# Editing a minibinder against a YlxR family protein

The binder covered a helical surface of a YlxR family protein, where leucines and alanines lay among glutamates and other polar side chains. A minibinder of 78 residues, it faced this surface with its second and third helices.

Target sequence: MGQVRTCISCRSQAPRSELTRIVVSEGRLLVDREACQSGRGAWLHPKLECVHNALERRAFRRALRIRDVDDTEVRKYAEQLAEATASAQTAKVVDRTMDQS

Starting binder: SLEPYAQQLKNPRARRFFRFIMYVLTRIYLRSGGRLSADRLLQIALALQENYGFSRKDRRSIRRNLKRGIKRMIREHQ

The predicted pose of the binder on its target:
């Protein structure tokens, strides 16, 4: 239960439960949200900086020992994280004002 | 384009953040049908910035260039 993993982006350790697993399958990066897929995995904090930095610095190639990889799904994951922040920001605006102006 | 604003950021990490966030903000703005204000988009970007762990100096520089980049992006898309 207390197993720790290292985020491939920031190099900090965290419990597995706080990290997102990324695996390679047939030349594609997959977001293994339940950490249940077989194969070599890389771990990332589920936050935009860590995911984006990993994409930009090609950290997956080193961590997963691969040359070429389709990173489309991980890029979409980064967009989803950013959009979640946008949705939370919209909710804060509504909470802050009781009338609409 | 927005590249002149990115180039104002000397820290490469800040520059990468700026480029990515402006891409994301543009997509959010267009998906909204142009209904999000510059202030709303800036608040989203600042919330994302808070989670990145930049220094106070870098945060100020990023914020300044985000304000300018957002205004430019809106003008380019009406």

All structures and binding effects described here were inferred by computation, and none was observed experimentally. Each step edited the parent, meaning the best design so far, and was compared with it.

## Step 1: R to E at position 13, R to Y at position 16

In helix 2, binder R13 formed a salt bridge with target E49, while binder R16 rested against target E56, near the like charge of R57. Replacing them with glutamate and tyrosine was predicted to be neutral, and the parent stayed. In a shifted pose, E13 paired with target R57 and Y16 packed against target H52 and E56, perhaps trading old interactions for comparable ones.

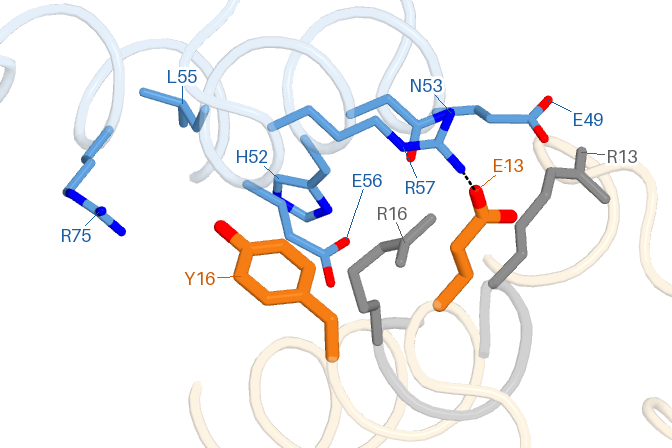
R to E at position 13 and R to Y at position 16 near target E49, H52, E56 and R57, with old side chains gray, new ones orange and target residues blue. Each close-up shows one of several predicted models, with close polar atoms joined by dashes; the text follows the consensus of the predictions, so the two can differ.

## Step 2: R to Y at position 31, A to Y at position 47

Tyrosines replaced binder R31, salt-bridged to target E83, and helix 3 residue A47, which grazed target T85 and Q89. The variant was predicted to bind more weakly. It had no reliable pose, so lost charge pairing and crowding remained only possible explanations.

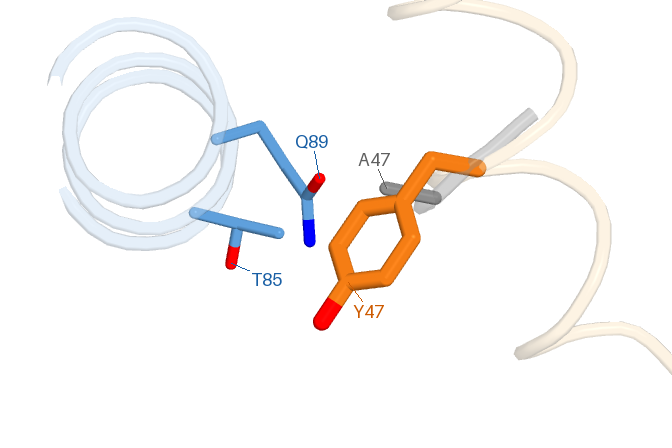
A to Y at position 47, beside target T85 and Q89.

## Step 3: Q to E at position 43

Binder Q43, lying against target Q89 from helix 3, became glutamate. The predicted effect was neutral. E43 made no lasting contact, suggesting that the original packing contributed little.

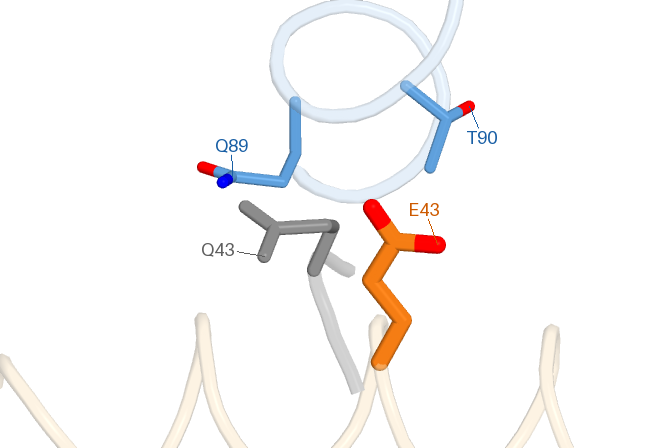
Q to E at position 43, with target Q89 and T90.

## Step 4: I to H at position 44

Histidine replaced binder I44, which packed against target A86 and Q89. This edit was predicted to be deleterious. The complex could not be modelled confidently, though a polar ring may have fitted poorly against the target alanine.

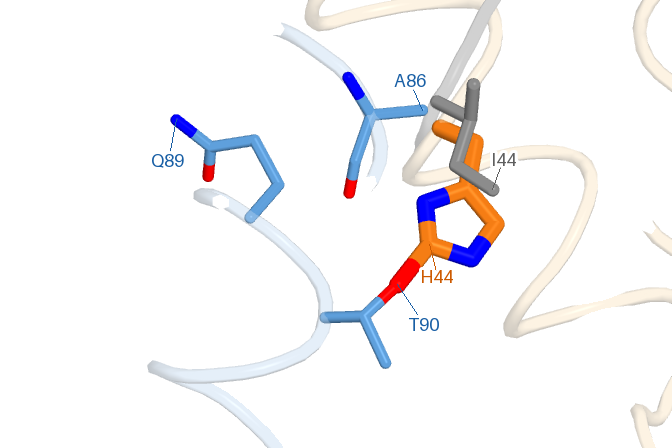
I to H at position 44, near target A86, Q89 and T90.

## Step 5: R to S at position 16

Binder R16, still against target E56 and close to the positive R57, was shortened to serine. The variant was predicted to bind far more tightly and became the parent. S16 hydrogen-bonded to target H52 and E56, while binder F20 gained packing against target L55 and binder R31 a salt bridge with target E79. The small hydroxyl side chain probably relieved repulsion and let helix 2 seat better.

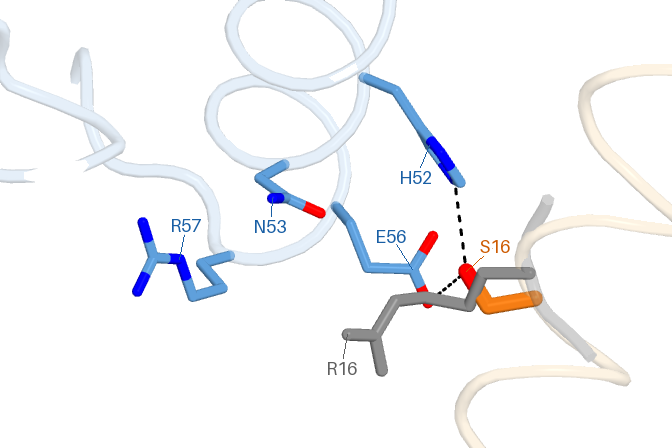
R to S at position 16, among target H52, E56 and R57.

## Step 6: R to A at position 27

Alanine replaced R27 in binder helix 2, which both packed against target E79 and paired with its charge. The edit was predicted to be neutral and was not kept. A27 still touched E79, although binder Y52 lost its packing against target H52. The salt bridge appeared dispensable, perhaps because binder R31 also paired with that glutamate.

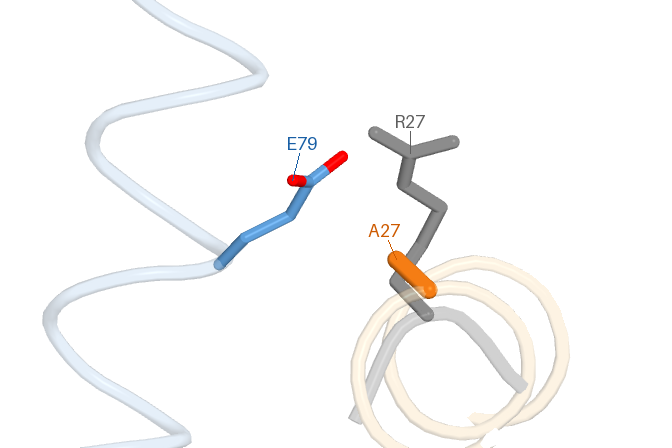
R to A at position 27, beside target E79.

## Step 7: F to Q at position 17, R to M at position 40

Binder F17 and R40, which only brushed target H52 and V93 respectively, became glutamine and methionine. Much weaker binding was predicted. Q17 had no stable contact, M40 lay against target V93 and T97, and the pose moved, separating binder F20 from target L55. F17 may have supported the binder's own fold, but neither edit was tested alone.

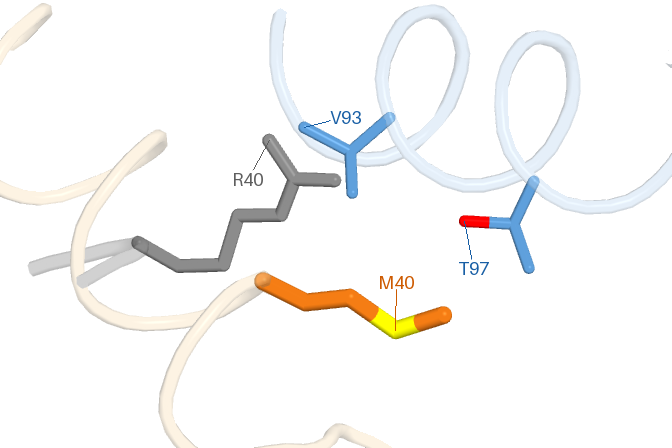
R to M at position 40, with target V93 and T97.

## Step 8: I to V at position 44

Binder I44, packed against target A86, was trimmed to valine. This was predicted to be neutral, and isoleucine stayed. V44 kept the contact, so a smaller branched hydrophobic residue seemed sufficient where histidine had fared poorly.

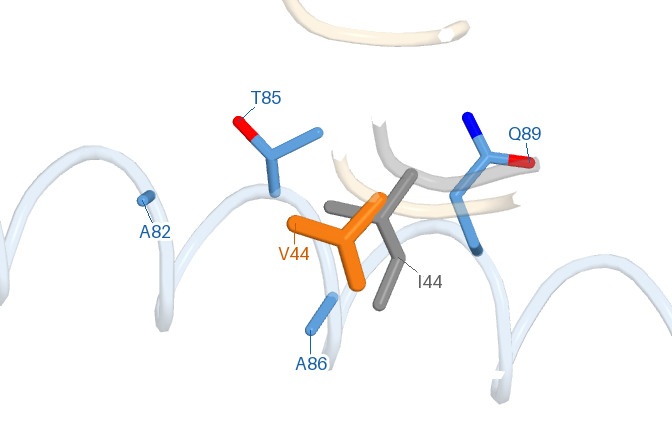
I to V at position 44, near target A82, T85 and A86.

## Step 9: Q to I at position 43, Y to I at position 52

Isoleucines replaced two helix 3 residues: Q43, in slight contact with target Q89, and Y52, which packed against target E49 and H52 and hydrogen-bonded to the latter. The pair was predicted to be strongly deleterious. I43 reached target V93, I52 retained only target E49, and the pose shifted. Since position 43 had tolerated an earlier edit, losing the tyrosine seemed the likelier cause, though it was not isolated.

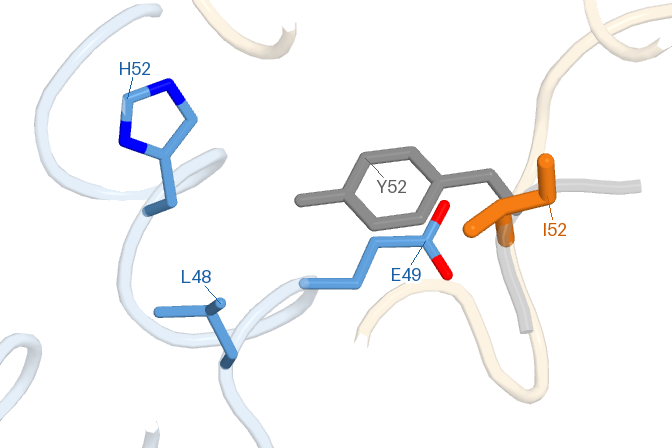
Y to I at position 52, with target L48, E49 and H52.

## Step 10: S to K at position 16, F to L at position 20

Binder S16 hydrogen-bonded to target H52 and E56, and binder F20 nestled among target L48, H52, L55 and A78. With lysine and leucine in their places, the design was predicted to bind far more weakly. No dependable pose emerged. Lysine may have restored the repulsion near target R57, and leucine may have underfilled the ring's space.

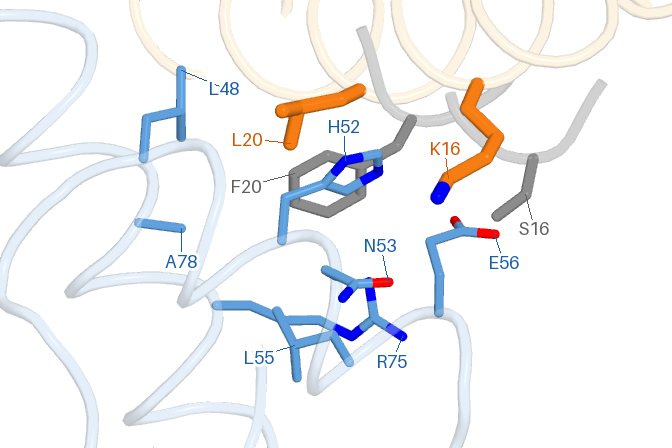
S to K at position 16 and F to L at position 20, near target L48, H52, L55, E56 and A78.

## Step 11: I to E at position 28

Glutamate replaced I28 in binder helix 2, which lay against target A82 and E83. This single edit was predicted to be highly deleterious. E28 touched target A86 but sat near the negative E83, and the displaced binder lost the bridge from its R31 to target E79. Charge repulsion at a formerly hydrophobic contact was the likely cause.

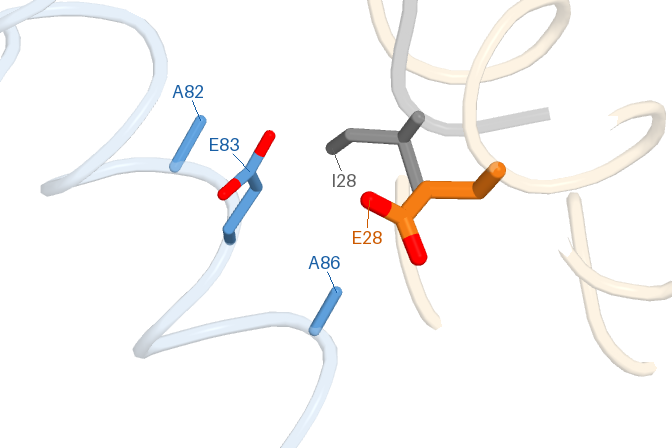
I to E at position 28, beside target A82, E83 and A86.

## Step 12: Y to E at position 5, Y to W at position 23

Binder Y5 in helix 1, with no persistent target contact, became glutamate, and binder Y23, hydrogen-bonded to target E79, became tryptophan. Together they were predicted to weaken binding. E5 also lacked a steady partner, while W23 packed against target R75 and E79. Binder F20 lost target A78, so the larger ring may have disturbed its neighbor, although an effect on helix 1 remained possible.

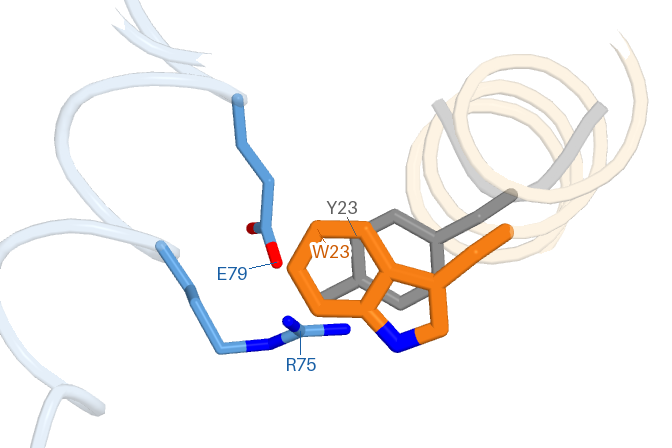
Y to W at position 23, with target R75 and E79.

## Step 13: Y to H at position 23, R to I at position 40

Histidine replaced binder Y23, the hydrogen-bond partner of target E79, and isoleucine replaced binder R40, which skimmed target V93. The combination was predicted to be deleterious. H23 kept the hydrogen bond and I40 packed against V93, but the pose changed. Contacts lost elsewhere, including binder F20 with target L55, may have outweighed those gained.

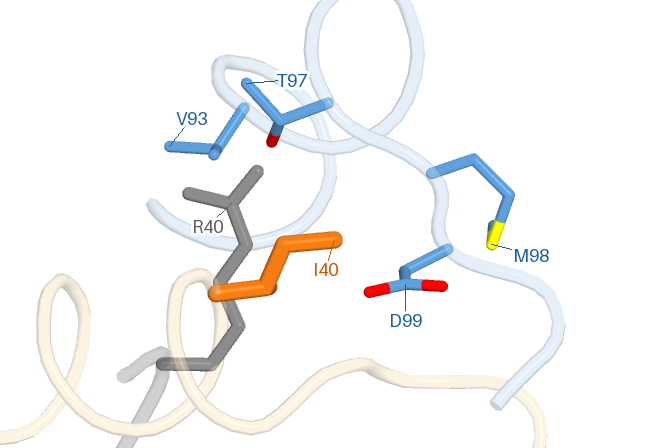
R to I at position 40, near target V93 and T97.

## Step 14: S to D at position 16, R to Q at position 27

Binder S16, hydrogen-bonded to target H52 and E56, became aspartate, while binder R27, bridged to target E79, became glutamine. The variant was predicted to bind much more weakly. Q27 still packed against E79, but D16 lost the hydrogen bonds and pressed a negative charge against E56. Given the earlier tolerance of alanine at position 27, aspartate was the more probable cause.

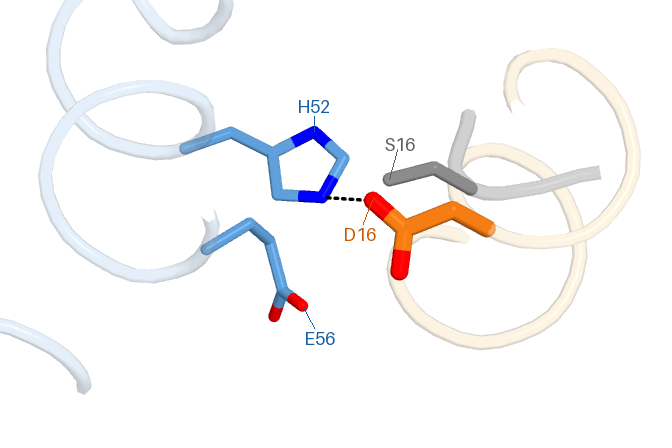
S to D at position 16, beside target H52 and E56.

## Step 15: S to T at position 16, Y to R at position 52

Threonine and arginine replaced binder S16 and Y52, both hydrogen-bonded to target H52. A large deleterious effect was predicted, and the binder's placement was uncertain. Disturbing two partners of one histidine may have been costly, but this did not show whether threonine alone would be tolerated.

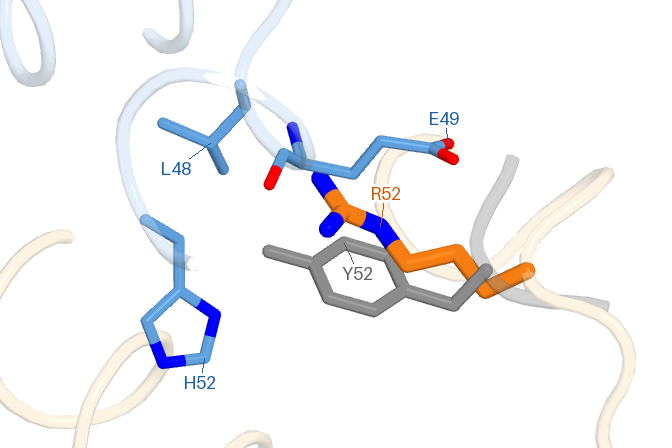
Y to R at position 52, overlaid on the parent's pose, with target L48, E49 and H52.

## Step 16: E to Q at position 50

Binder E50 in helix 3, which had no regular partner on the target, became glutamine. The edit was predicted to be neutral and was not retained. Q50 likewise made no stable contact, so charge here seemed to matter little.

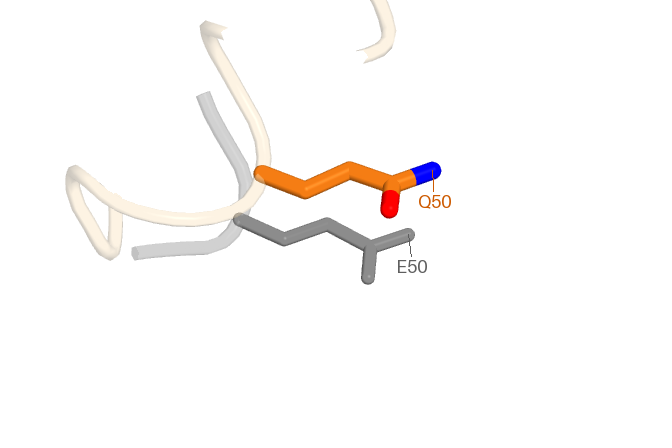
E to Q at position 50, with no target residue near enough to draw.

## Step 17: S to R at position 16, N to Q at position 51

Arginine returned in place of binder S16, the partner of target H52 and E56, and glutamine replaced binder N51, which lightly touched target E49. This design was predicted to bind more weakly. R16 formed a salt bridge with E56, and Q51 hydrogen-bonded to the backbone of target L48. These additions apparently did not compensate for losing the compact serine, consistent with step 5.

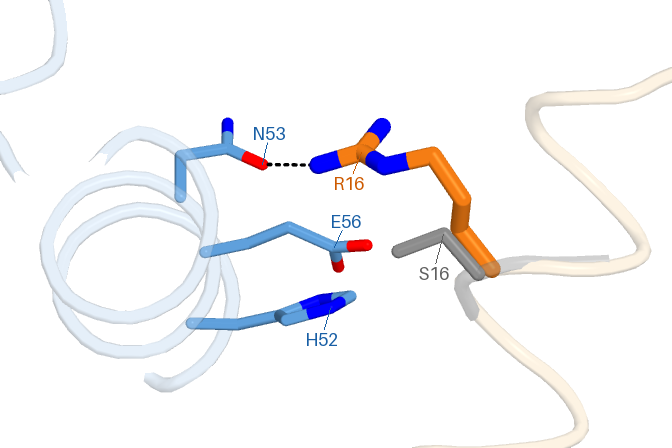
S to R at position 16, near target H52, N53 and E56.

## Step 18: R to Q at position 27, L to N at position 48

Glutamine replaced binder R27, bridged to target E79, and asparagine replaced binder L48, which packed from helix 3 against target L48, A82 and T85. The pair was predicted to be beneficial, and both edits entered the parent. Q27 lay against E79, while N48 preserved the leucine's contacts and added a hydrogen bond to the backbone of target A82. Binder Y23, V24 and I44 gained packing against target R75, E79 and A82 respectively. A closer overall fit may have explained the gain, which could not be assigned to either edit alone.

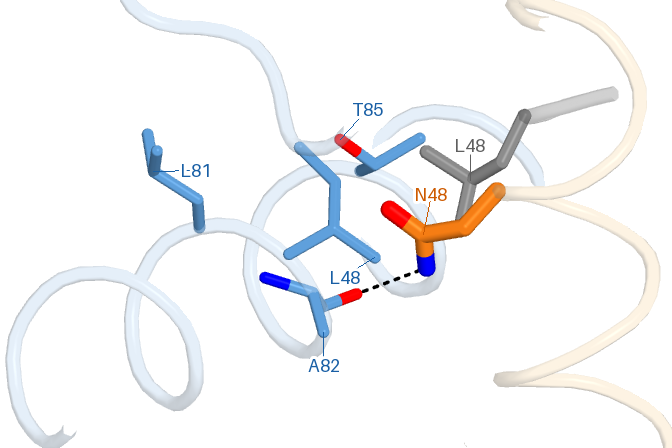
L to N at position 48, among target L48, L81, A82 and T85.

## Step 19: N to S at position 48

Serine replaced binder N48, which touched target L48, A82 and T85 and bonded to the A82 backbone. The change was predicted to be neutral, so asparagine stayed. S48 only grazed those three residues, suggesting that the asparagine's hydrogen bond was not essential. The contacts did not explain why losing the packing cost so little.

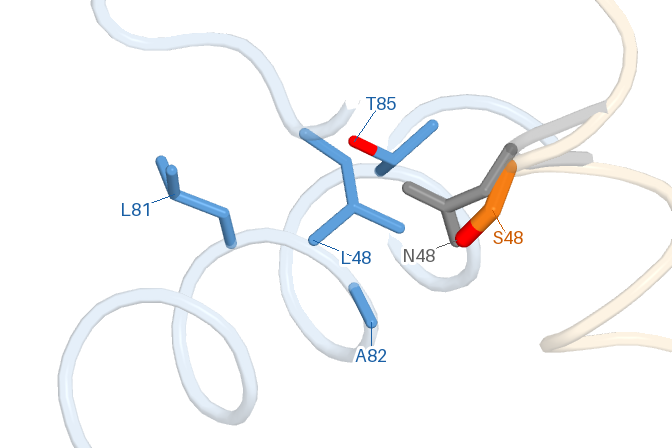
N to S at position 48, with target L48, L81, A82 and T85.

## The final design and what the target wanted

The best design came from step 18 and was predicted to bind far more tightly than the start. It carried R to S at position 16, R to Q at position 27 and L to N at position 48, and its interface was modelled with confidence.

Final binder: SLEPYAQQLKNPRARSFFRFIMYVLTQIYLRSGGRLSADRLLQIALANQENYGFSRKDRRSIRRNLKRGIKRMIREHQ

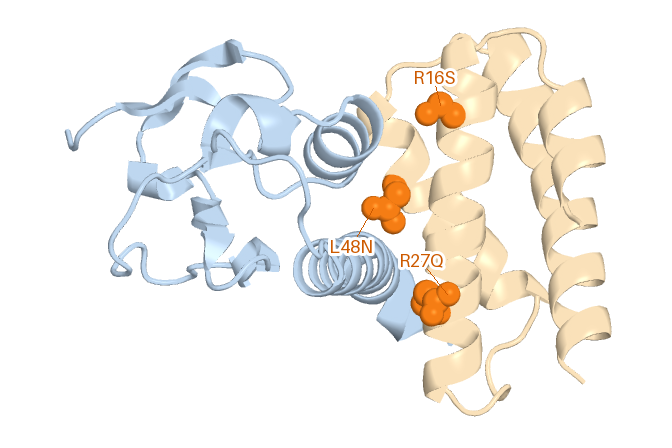
The final complex, with the target pale blue, the binder pale orange and side chains that differ from the start as orange spheres.

On binder helix 2, the predictions most clearly favored a small, uncharged hydrogen-bonding serine at position 16, facing target H52 and E56. Beside it they favored keeping the aromatic F20 among target L48, H52, L55 and A78, and tyrosine at position 23, though both were changed only in paired edits. Hydrophobic I28 suited the surface at target E83. Binder R13 and R31 supplied salt bridges to target E49 and E79, whereas position 27 needed no charge.

On helix 3, the predictions favored isoleucine or valine at position 44 against target A86 and, on evidence from paired edits, tyrosine at position 52 against target E49 and H52. Asparagine or serine served at position 48 alongside binder Q27, and positions 43 and 50 accepted either glutamine or glutamate.

The predictions argued against charged residues at binder position 16, an acid at position 28 and histidine at position 44. They also gave no support for reaching toward target V93 at the expense of the central packing around binder F20 and I28.